The binder covers a patch on a DUF2071 domain-containing protein where a helix, bearing hydrophobic side chains and lysines, lies alongside a largely nonpolar loop. It is a minibinder of 66 residues that meets this surface with two helices.

Target sequence: MSPAHFPSPDQRLAERDRPTSRPVMRQRWTHLLFLHWEIDSALIQSTLPDGLTVDTFDGKAYLGVVPFFMERIRPVYCPPVPGVSWFQELNFRTYVYDAHGRPGVWFYSLDCNQWLAVKTARKFFNLPYQHARMSATKRDGVLTYHSARLGDDIRQTFHYPTQLIDPIVADPETLEFFLLERYRLFSVDRLGQLYSGQVHHPPYRYQHTEISGFSTWLFPLAGFDEPKTPPVSTMIAEPVSVHIHPLKRSETSL

Starting binder sequence: MTIEEMGQFYLMLLDEYEEVKEDLEKVGDRVSKKYKKQILKAMQIAAKAMLKSYLKAVKENEENNS

Computed backbone of the complex, before any changes:
């Protein structure tokens, strides 16, 4: 199998550019934690729809667990609404590219505690949102983040600092760039048609951190064995303001 | 957004409002009465804002063409 369209460093950098389409949603992402584990690339490839290839760094694929807060989410031209536009989200994802070599994210699940967000993201973005009860508290600079899907007795907890001291932007061709600098999501509709949507935000200002606790229940919930090792990468990032662009039909081959 | 896209988005918000209203009646006590009101109010606010932006764009386009 030829990897003829494996994303080049230049293609990965070009994804930072503002898309030519007009955005449809505005968001702010805060209190971001990025946990990553290595995984066999063939295993990931077996889960992907036609038209997506697993992306790798030094021959390895990755699974990411990303708790954060969604803030000020609204359609463009609309104001954010208290009680609705602020919620928690917990993502489980891997990294891929399409037939054109465009890198992005494939989501196995997106858990959130806002009923309308689950409904609308499923309908309009074909994204696998799951409704969860969530809460968070902050004590002595450490955020304790809780999630449990409705109808499920599995509880997930993450304990992480949210204050960055001297954050940096990832250099191209590093693992951190590979994991963080993702500006495209992919999804499939009920008929198996592939779509991509561009996401635009400034490059993350991040730092590596140590955390006191995390959960790996998203692995078996998505059909993976729980990891036997701690994450190979643990990062926190400063808030970003985000534009979401319309989904576009994506071709499975050139 | 183009003027045509604004109009279509407004109509979509009206359709979604009715669907969400029906779905919220079906969810019962899993979503509090207060939260149901917040959701429907948020959708009304979004629809009003989109309509206002659409009408403003239409008026400005007509003034530029006259």
């Amino acid at each position: 199998m030829s990897p003829a369209h494996f994303p080049s460093p230049d293609q990965r950098l070009a994804e930072r550019d503002r898309p030519t389409s007009r955005p449809v949603m505005r968001q702010r992402w805060t209190h971001l934690l990025f946990l990553h584990w290595e995984i066999d690339s063939a295993l990931i490839q077996s889960t992907l729809p036609d038209g997506l290839t697993v992306d790798t760094f030094d021959g390895k694929a990755y699974l990411g667990v990303v708790p954060f807060f969604m803030e000020r989410i609204r359609p463009v031209y609309c104001p954010p609404v208290p009680g609705v536009s602020w919620f928690q989200e917990l993502n489980f994802r891997t990294y891929v590219y399409d037939a054109h070599g465009r890198p992005g994210v494939w989501f196995y699940s997106l858990d959130c505690n806002q009923w309308l967000a689950v409904k609308t993201a499923r309908k309009f973005f074909n994204l696998p949102y799951q409704h969860a009860r969530m809460s968070a508290t902050k004590r002595d600079g450490v955020l304790t983040y809780h999630s449990a899907r409705l109808g499920d007795d599995i509880r997930q907890t993450f304990h992480y600092p949210t204050q960055l001291i001297d954050p940096i932007v990832a250099d191209p061709e590093t693992l951190e760039f590979f994991l963080l600098e993702r500006y495209r999501l992919f999804s499939v509709d009920r008929l198996g048609q592939l779509y991509s949507g561009q996401v635009h935000h400034p490059p993350y200002r991040y730092q590596h951190t140590e955390i006191s606790g995390f959960s790996t229940w998203l692995f078996p919930l998505a059909g993976f064995d729980e990891p036997k090792t701690p994450p190979v990468s643990t990062m926190i990032a400063e808030p970003v303001s985000v534009h979401i662009h319309p989904l576009k039909r994506s071709e499975t081959s050139l | 957004m183009t003027i045509e896209e604004m109009g279509q988005f407004y109509l979509m918000l009206l359709d979604e409002y009715e669907e969400v209203k029906e779905d919220l009646e079906k969810v019962g006590d899993r979503v509090s009465k207060k939260y149901k009101k917040q959701i429907l109010k948020a959708m009304q606010i979004a629809a009003k804002a989109m309509l206002k932006s659409y009408l403003k764009a239409v008026k400005e386009n007509e003034e530029n063409n006259s």

The binder's first helix runs along target residues W115, L116, K119, K123 and F124, and also reaches P75 and Y77 in the loop. Its second helix lies mostly on that target loop, from Y77 to V84. All structures and binding effects described here are computed predictions, and none has been measured.

## Variant 1: E16→L

E16, in the binder's first helix, rests against target K123 and F124 and forms a salt bridge with the lysine. With leucine here, predicted binding is greatly reduced. No reliable pose emerges, so the loss of a polar interaction is only a plausible cause. The starting design remains the running best.

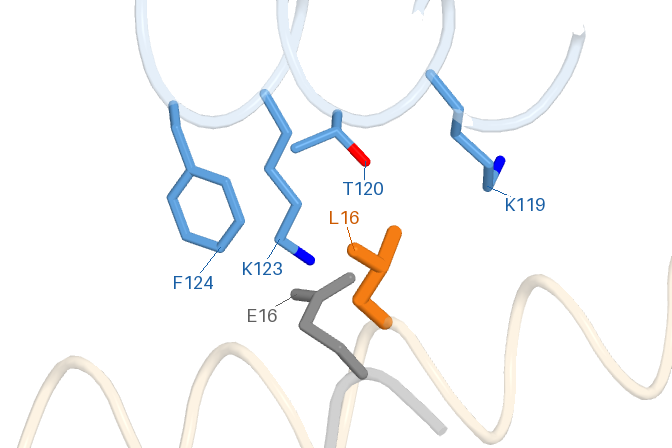
E16→L, with the old side chain in gray, the new one in orange, and target K119, T120, K123 and F124 in blue. The close-ups each come from a single predicted structure, whose polar contacts are dashed; the discussion ignores those that don't recur across predictions.

## Variant 2: V27→K

V27, further along the same helix, just brushes target W115. The lysine variant comes out far behind in the prediction and cannot be placed with confidence. A long, charged side chain may disturb the hydrophobic packing around the tryptophan.

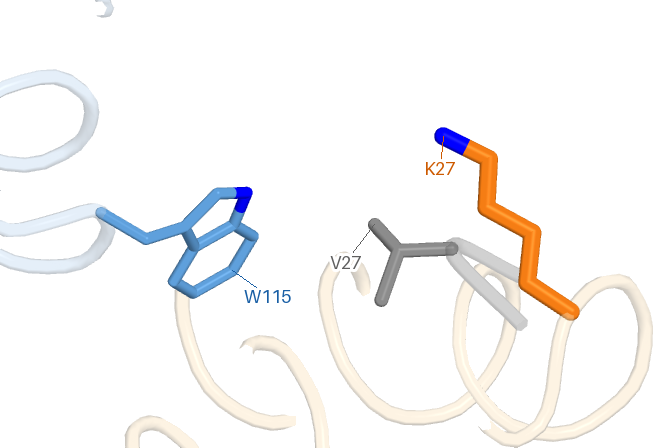
V27→K beside target W115, with the variant laid onto the earlier design's pose.

## Variant 3: E19→S

Binder E19, in the first helix, lies against target K119 and forms salt bridges with K119 and K123. Serine leaves predicted binding essentially unchanged. It only grazes the lysines, and binder S53 loses contact with target Y77. Perhaps these salt bridges add little because water competes for the charges. E19 stays.

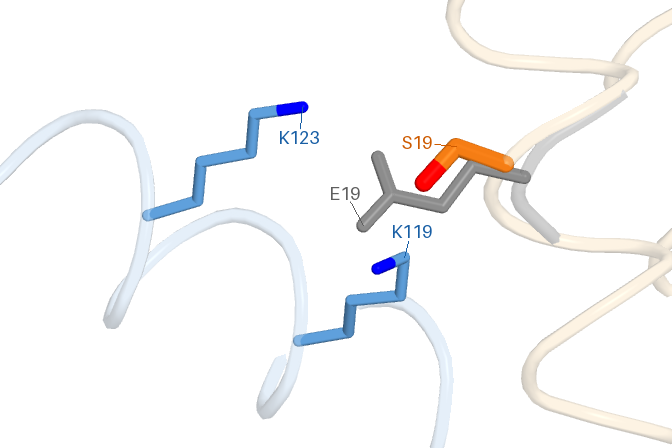
E19→S with target K119 and K123.

## Variant 4: E16→Y

Tyrosine replaces the glutamate that pairs with target K123 and touches F124. This variant is predicted to bind much more tightly and becomes the running best. Y16 lies against target L116, K119, T120, K123 and F124, and hydrogen-bonds to both the side chain and backbone of T120. Binder E19 and D23 also gain packing against target K123 and K119, respectively. The likely advantage is a broad ring that covers the helix while placing a polar group at T120.

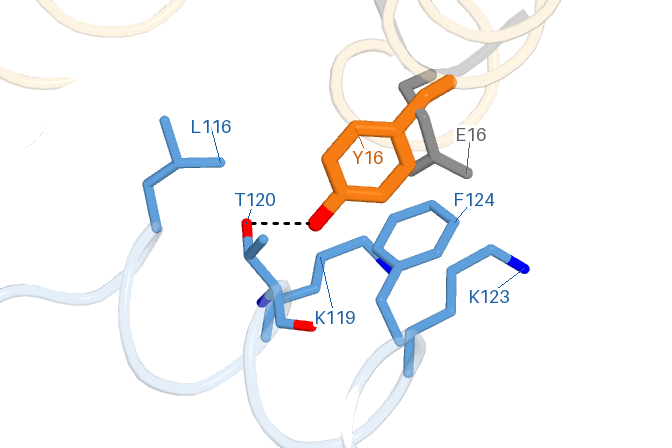
E16→Y with target L116, K119, T120, K123 and F124.

## Variant 5: Y16→F

Phenylalanine removes only the hydroxyl through which binder Y16 bonds to target T120. Predicted binding is sharply reduced. The ring touches the same target residues, but the hydrogen bonds are gone, which suggests that ring packing alone cannot supply tyrosine's advantage.

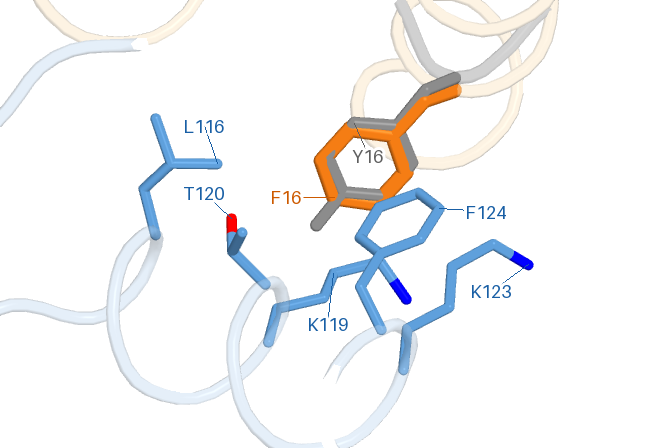
Y16→F with target L116, K119, T120, K123 and F124.

## Variant 6: Y16→N

A short amide takes the place of the ring that spans the target helix and bonds to T120. The mutation is expected to hurt binding badly. N16 touches target F124 and hydrogen-bonds to K123, which also gains a salt bridge from binder D15. Polarity alone seems insufficient when the side chain misses T120 and covers so little.

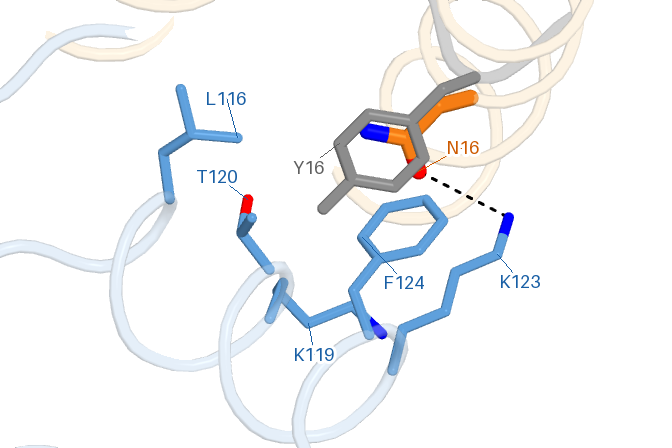
Y16→N with target L116, K119, T120, K123 and F124.

## Variant 7: F9→L

F9, early in the binder's first helix, sits against target P75. The leucine variant is predicted to bind far more weakly. L9 finds no lasting contact, binder Y35 loses a hydrogen bond to the backbone of target W115, and binder I45 leaves target P79. Aromatic rings stack well on proline, and this pairing may help seat the whole binder.

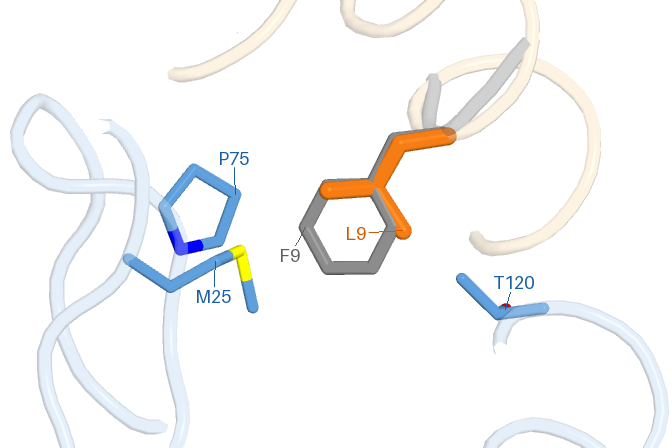
F9→L with target M25, P75 and T120, the old binder laid onto the new pose.

## Variant 8: Y16→W

Tryptophan puts a larger ring system where Y16 covers the target helix and bonds to T120. Predicted binding holds about level. W16 touches target K119, T120, K123 and F124 and still hydrogen-bonds to T120, although binder E19 loses its packing on both lysines and its salt bridge to K119. An aromatic side chain with a hydrogen-bond donor appears to be what suits this site. The running best keeps Y16.

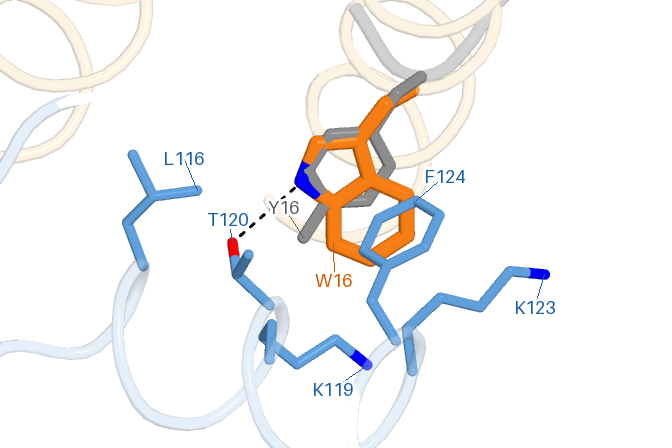
Y16→W with target L116, K119, T120, K123 and F124.

## Variant 9: A46→D

A46, in the binder's second helix, sets its methyl group against target C78. Aspartate greatly reduces predicted binding. There is no trustworthy pose to inspect, but burying a larger, charged group against a nonpolar loop would probably be costly.

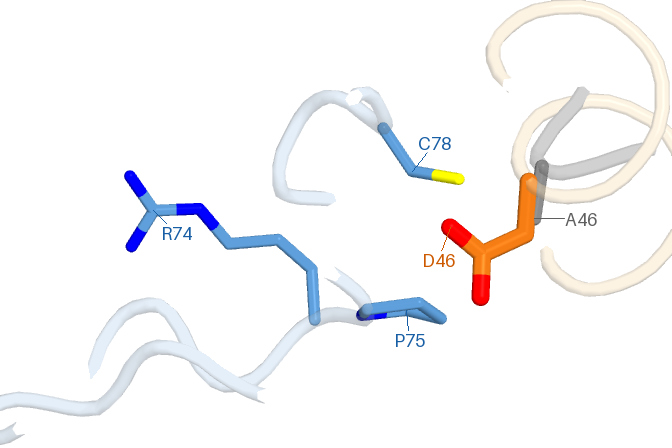
A46→D with target R74, P75 and C78, the variant laid onto the earlier design's pose.

## Variant 10: M43→L

Binder M43 reaches from the second helix to target L116. With leucine, predicted binding is about the same. L43 keeps that contact, and binder I39 gains one with target W115. One aliphatic side chain apparently stands in for another, and the mutation is not carried forward.

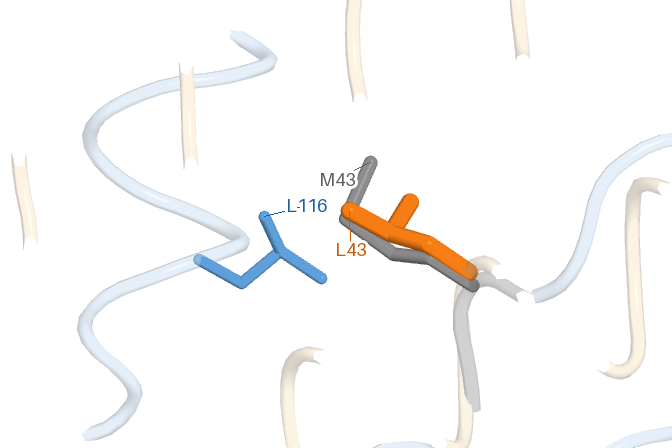
M43→L with target L116.

## Variant 11: M43→Y

The same methionine, resting on target L116, now becomes tyrosine. In the prediction this variant falls far behind the running best. Y43 leaves L116 for target P75, C78, P79 and V81 and hydrogen-bonds to the P79 backbone, while binder I45 loses its own contact with P79. The bulky ring probably does not fit where methionine did, and its new contacts do not make up for the rearrangement.

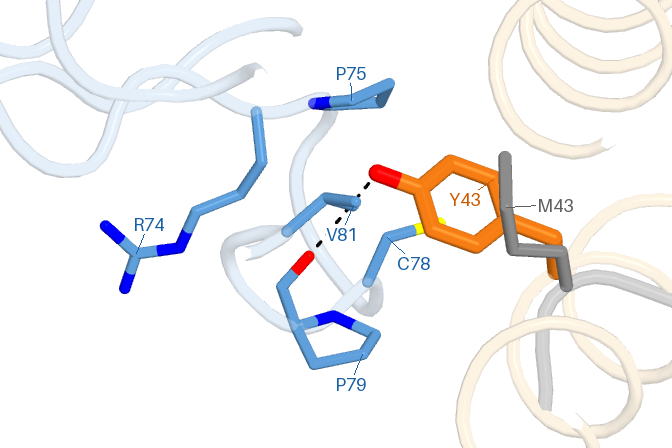
M43→Y with target R74, P75, C78, P79 and V81, the old binder laid onto the new pose.

## Variant 12: V20→T

V20, in the binder's first helix, nestles among target W115, L116 and K119. Threonine makes no clear difference to predicted binding. T20 keeps W115 and K119 but not L116; binder I39 gains target W115, and binder D23 stops packing against target K119. Threonine's similar branched shape may explain the tolerance. V20 is retained.

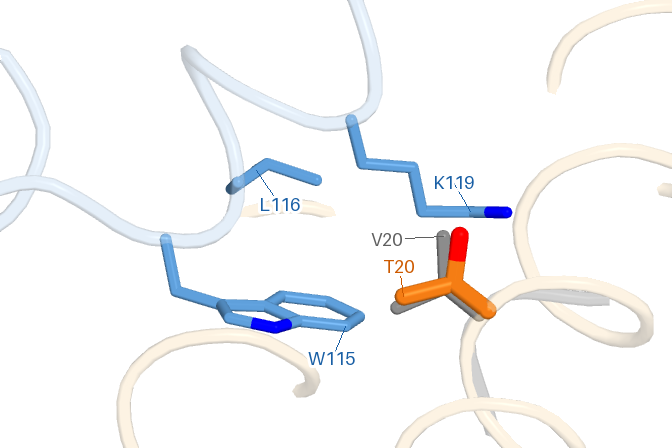
V20→T with target W115, L116 and K119.

## Variant 13: Y35→N

In the running best, Y35 of the second helix hydrogen-bonds to target Q114 and the backbone of W115. Asparagine improves predicted binding, and the design carrying Y16 and N35 becomes the running best. N35 only skims target G83 and Q114, with neither hydrogen bond remaining, so the contacts do not explain the gain.

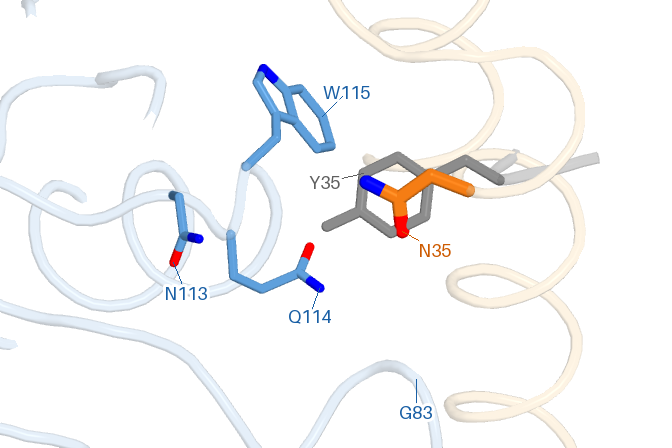
Y35→N with target G83, N113, Q114 and W115.

## Variant 14: Y16→I

With N35 in place, isoleucine replaces binder Y16, which touches target K119, T120, K123 and F124 and bonds to T120. This variant is predicted to bind more weakly. I16 keeps only F124, and binder D23 loses its packing against target K119. The likely cause is again the loss of the T120 hydrogen bonds, along with reduced coverage.

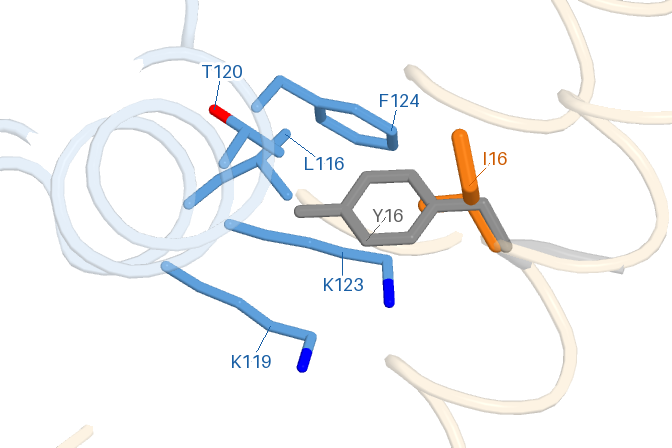
Y16→I with target L116, K119, T120, K123 and F124.

## Variant 15: A49→S

Binder A49, in the second helix, makes only glancing contact with target Y77, C78 and P79. Serine is expected neither to help nor to hurt appreciably. It grazes the same residues, suggesting room for a small hydroxyl. A49 stays.

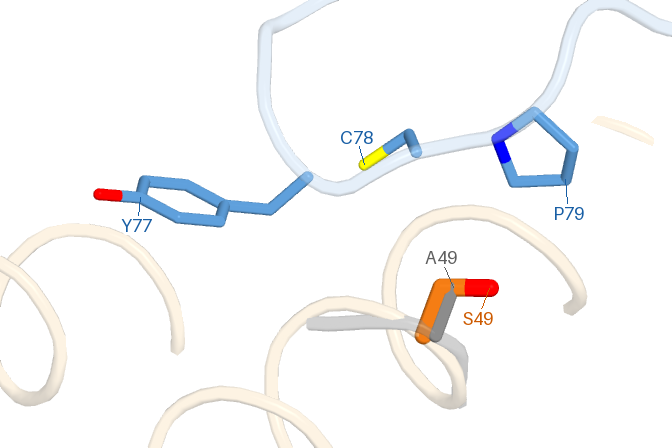
A49→S with target Y77, C78 and P79.

## Variant 16: M43→L alongside N35

Leucine again replaces the methionine lying against target L116, this time in the binder carrying N35. Predicted binding is effectively unchanged. L43 now only brushes L116, binder R30 gains contact with target L150, and binder D23 loses packing on target K119. These small shifts may offset one another, and M43 is kept.

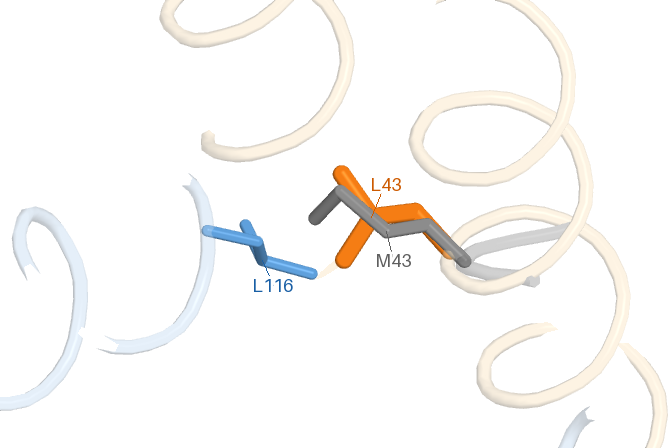
M43→L with target L116.

## The resulting design

The best design overall carries E16→Y and Y35→N. It is predicted to bind much more tightly than the start, and its interface is modelled with confidence.

Final binder sequence: MTIEEMGQFYLMLLDYYEEVKEDLEKVGDRVSKKNKKQILKAMQIAAKAMLKSYLKAVKENEENNS

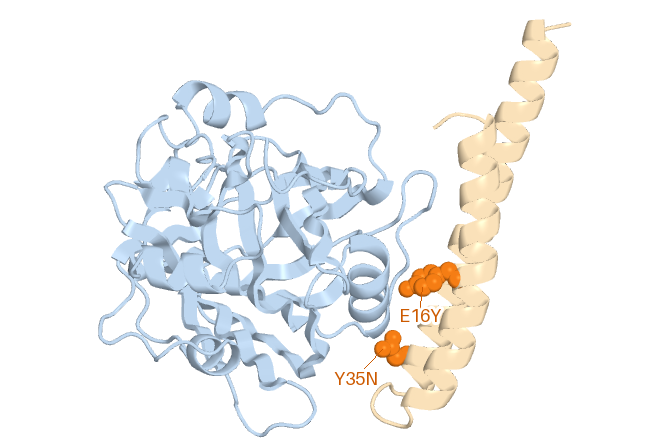
The whole final complex, with the target in pale blue, the binder in pale orange, and the side chains that differ from the start as orange spheres.

## What this target wants

Against the target helix, the predictions favor an aromatic side chain at binder position 16 that can hydrogen-bond to target T120. Tyrosine and tryptophan both serve, whereas glutamate, leucine, phenylalanine, asparagine and isoleucine do less well. Binder V20, L24, V27 and V31 form a hydrophobic cluster around target W115, where threonine is tolerated at 20 but lysine is strongly disfavored at 27. Binder E19 and D23 pair with the target's lysines, although the charge at 19 appears dispensable.

Against the target loop, the predictions favor phenylalanine over leucine at binder position 9, on target P75, and small, neutral alanine over aspartate at 46, on target C78. Binder position 49 accepts alanine or serine. Elsewhere on the second helix, they favor methionine or leucine at 43, facing target L116, and asparagine at 35, with tyrosine best avoided at both positions.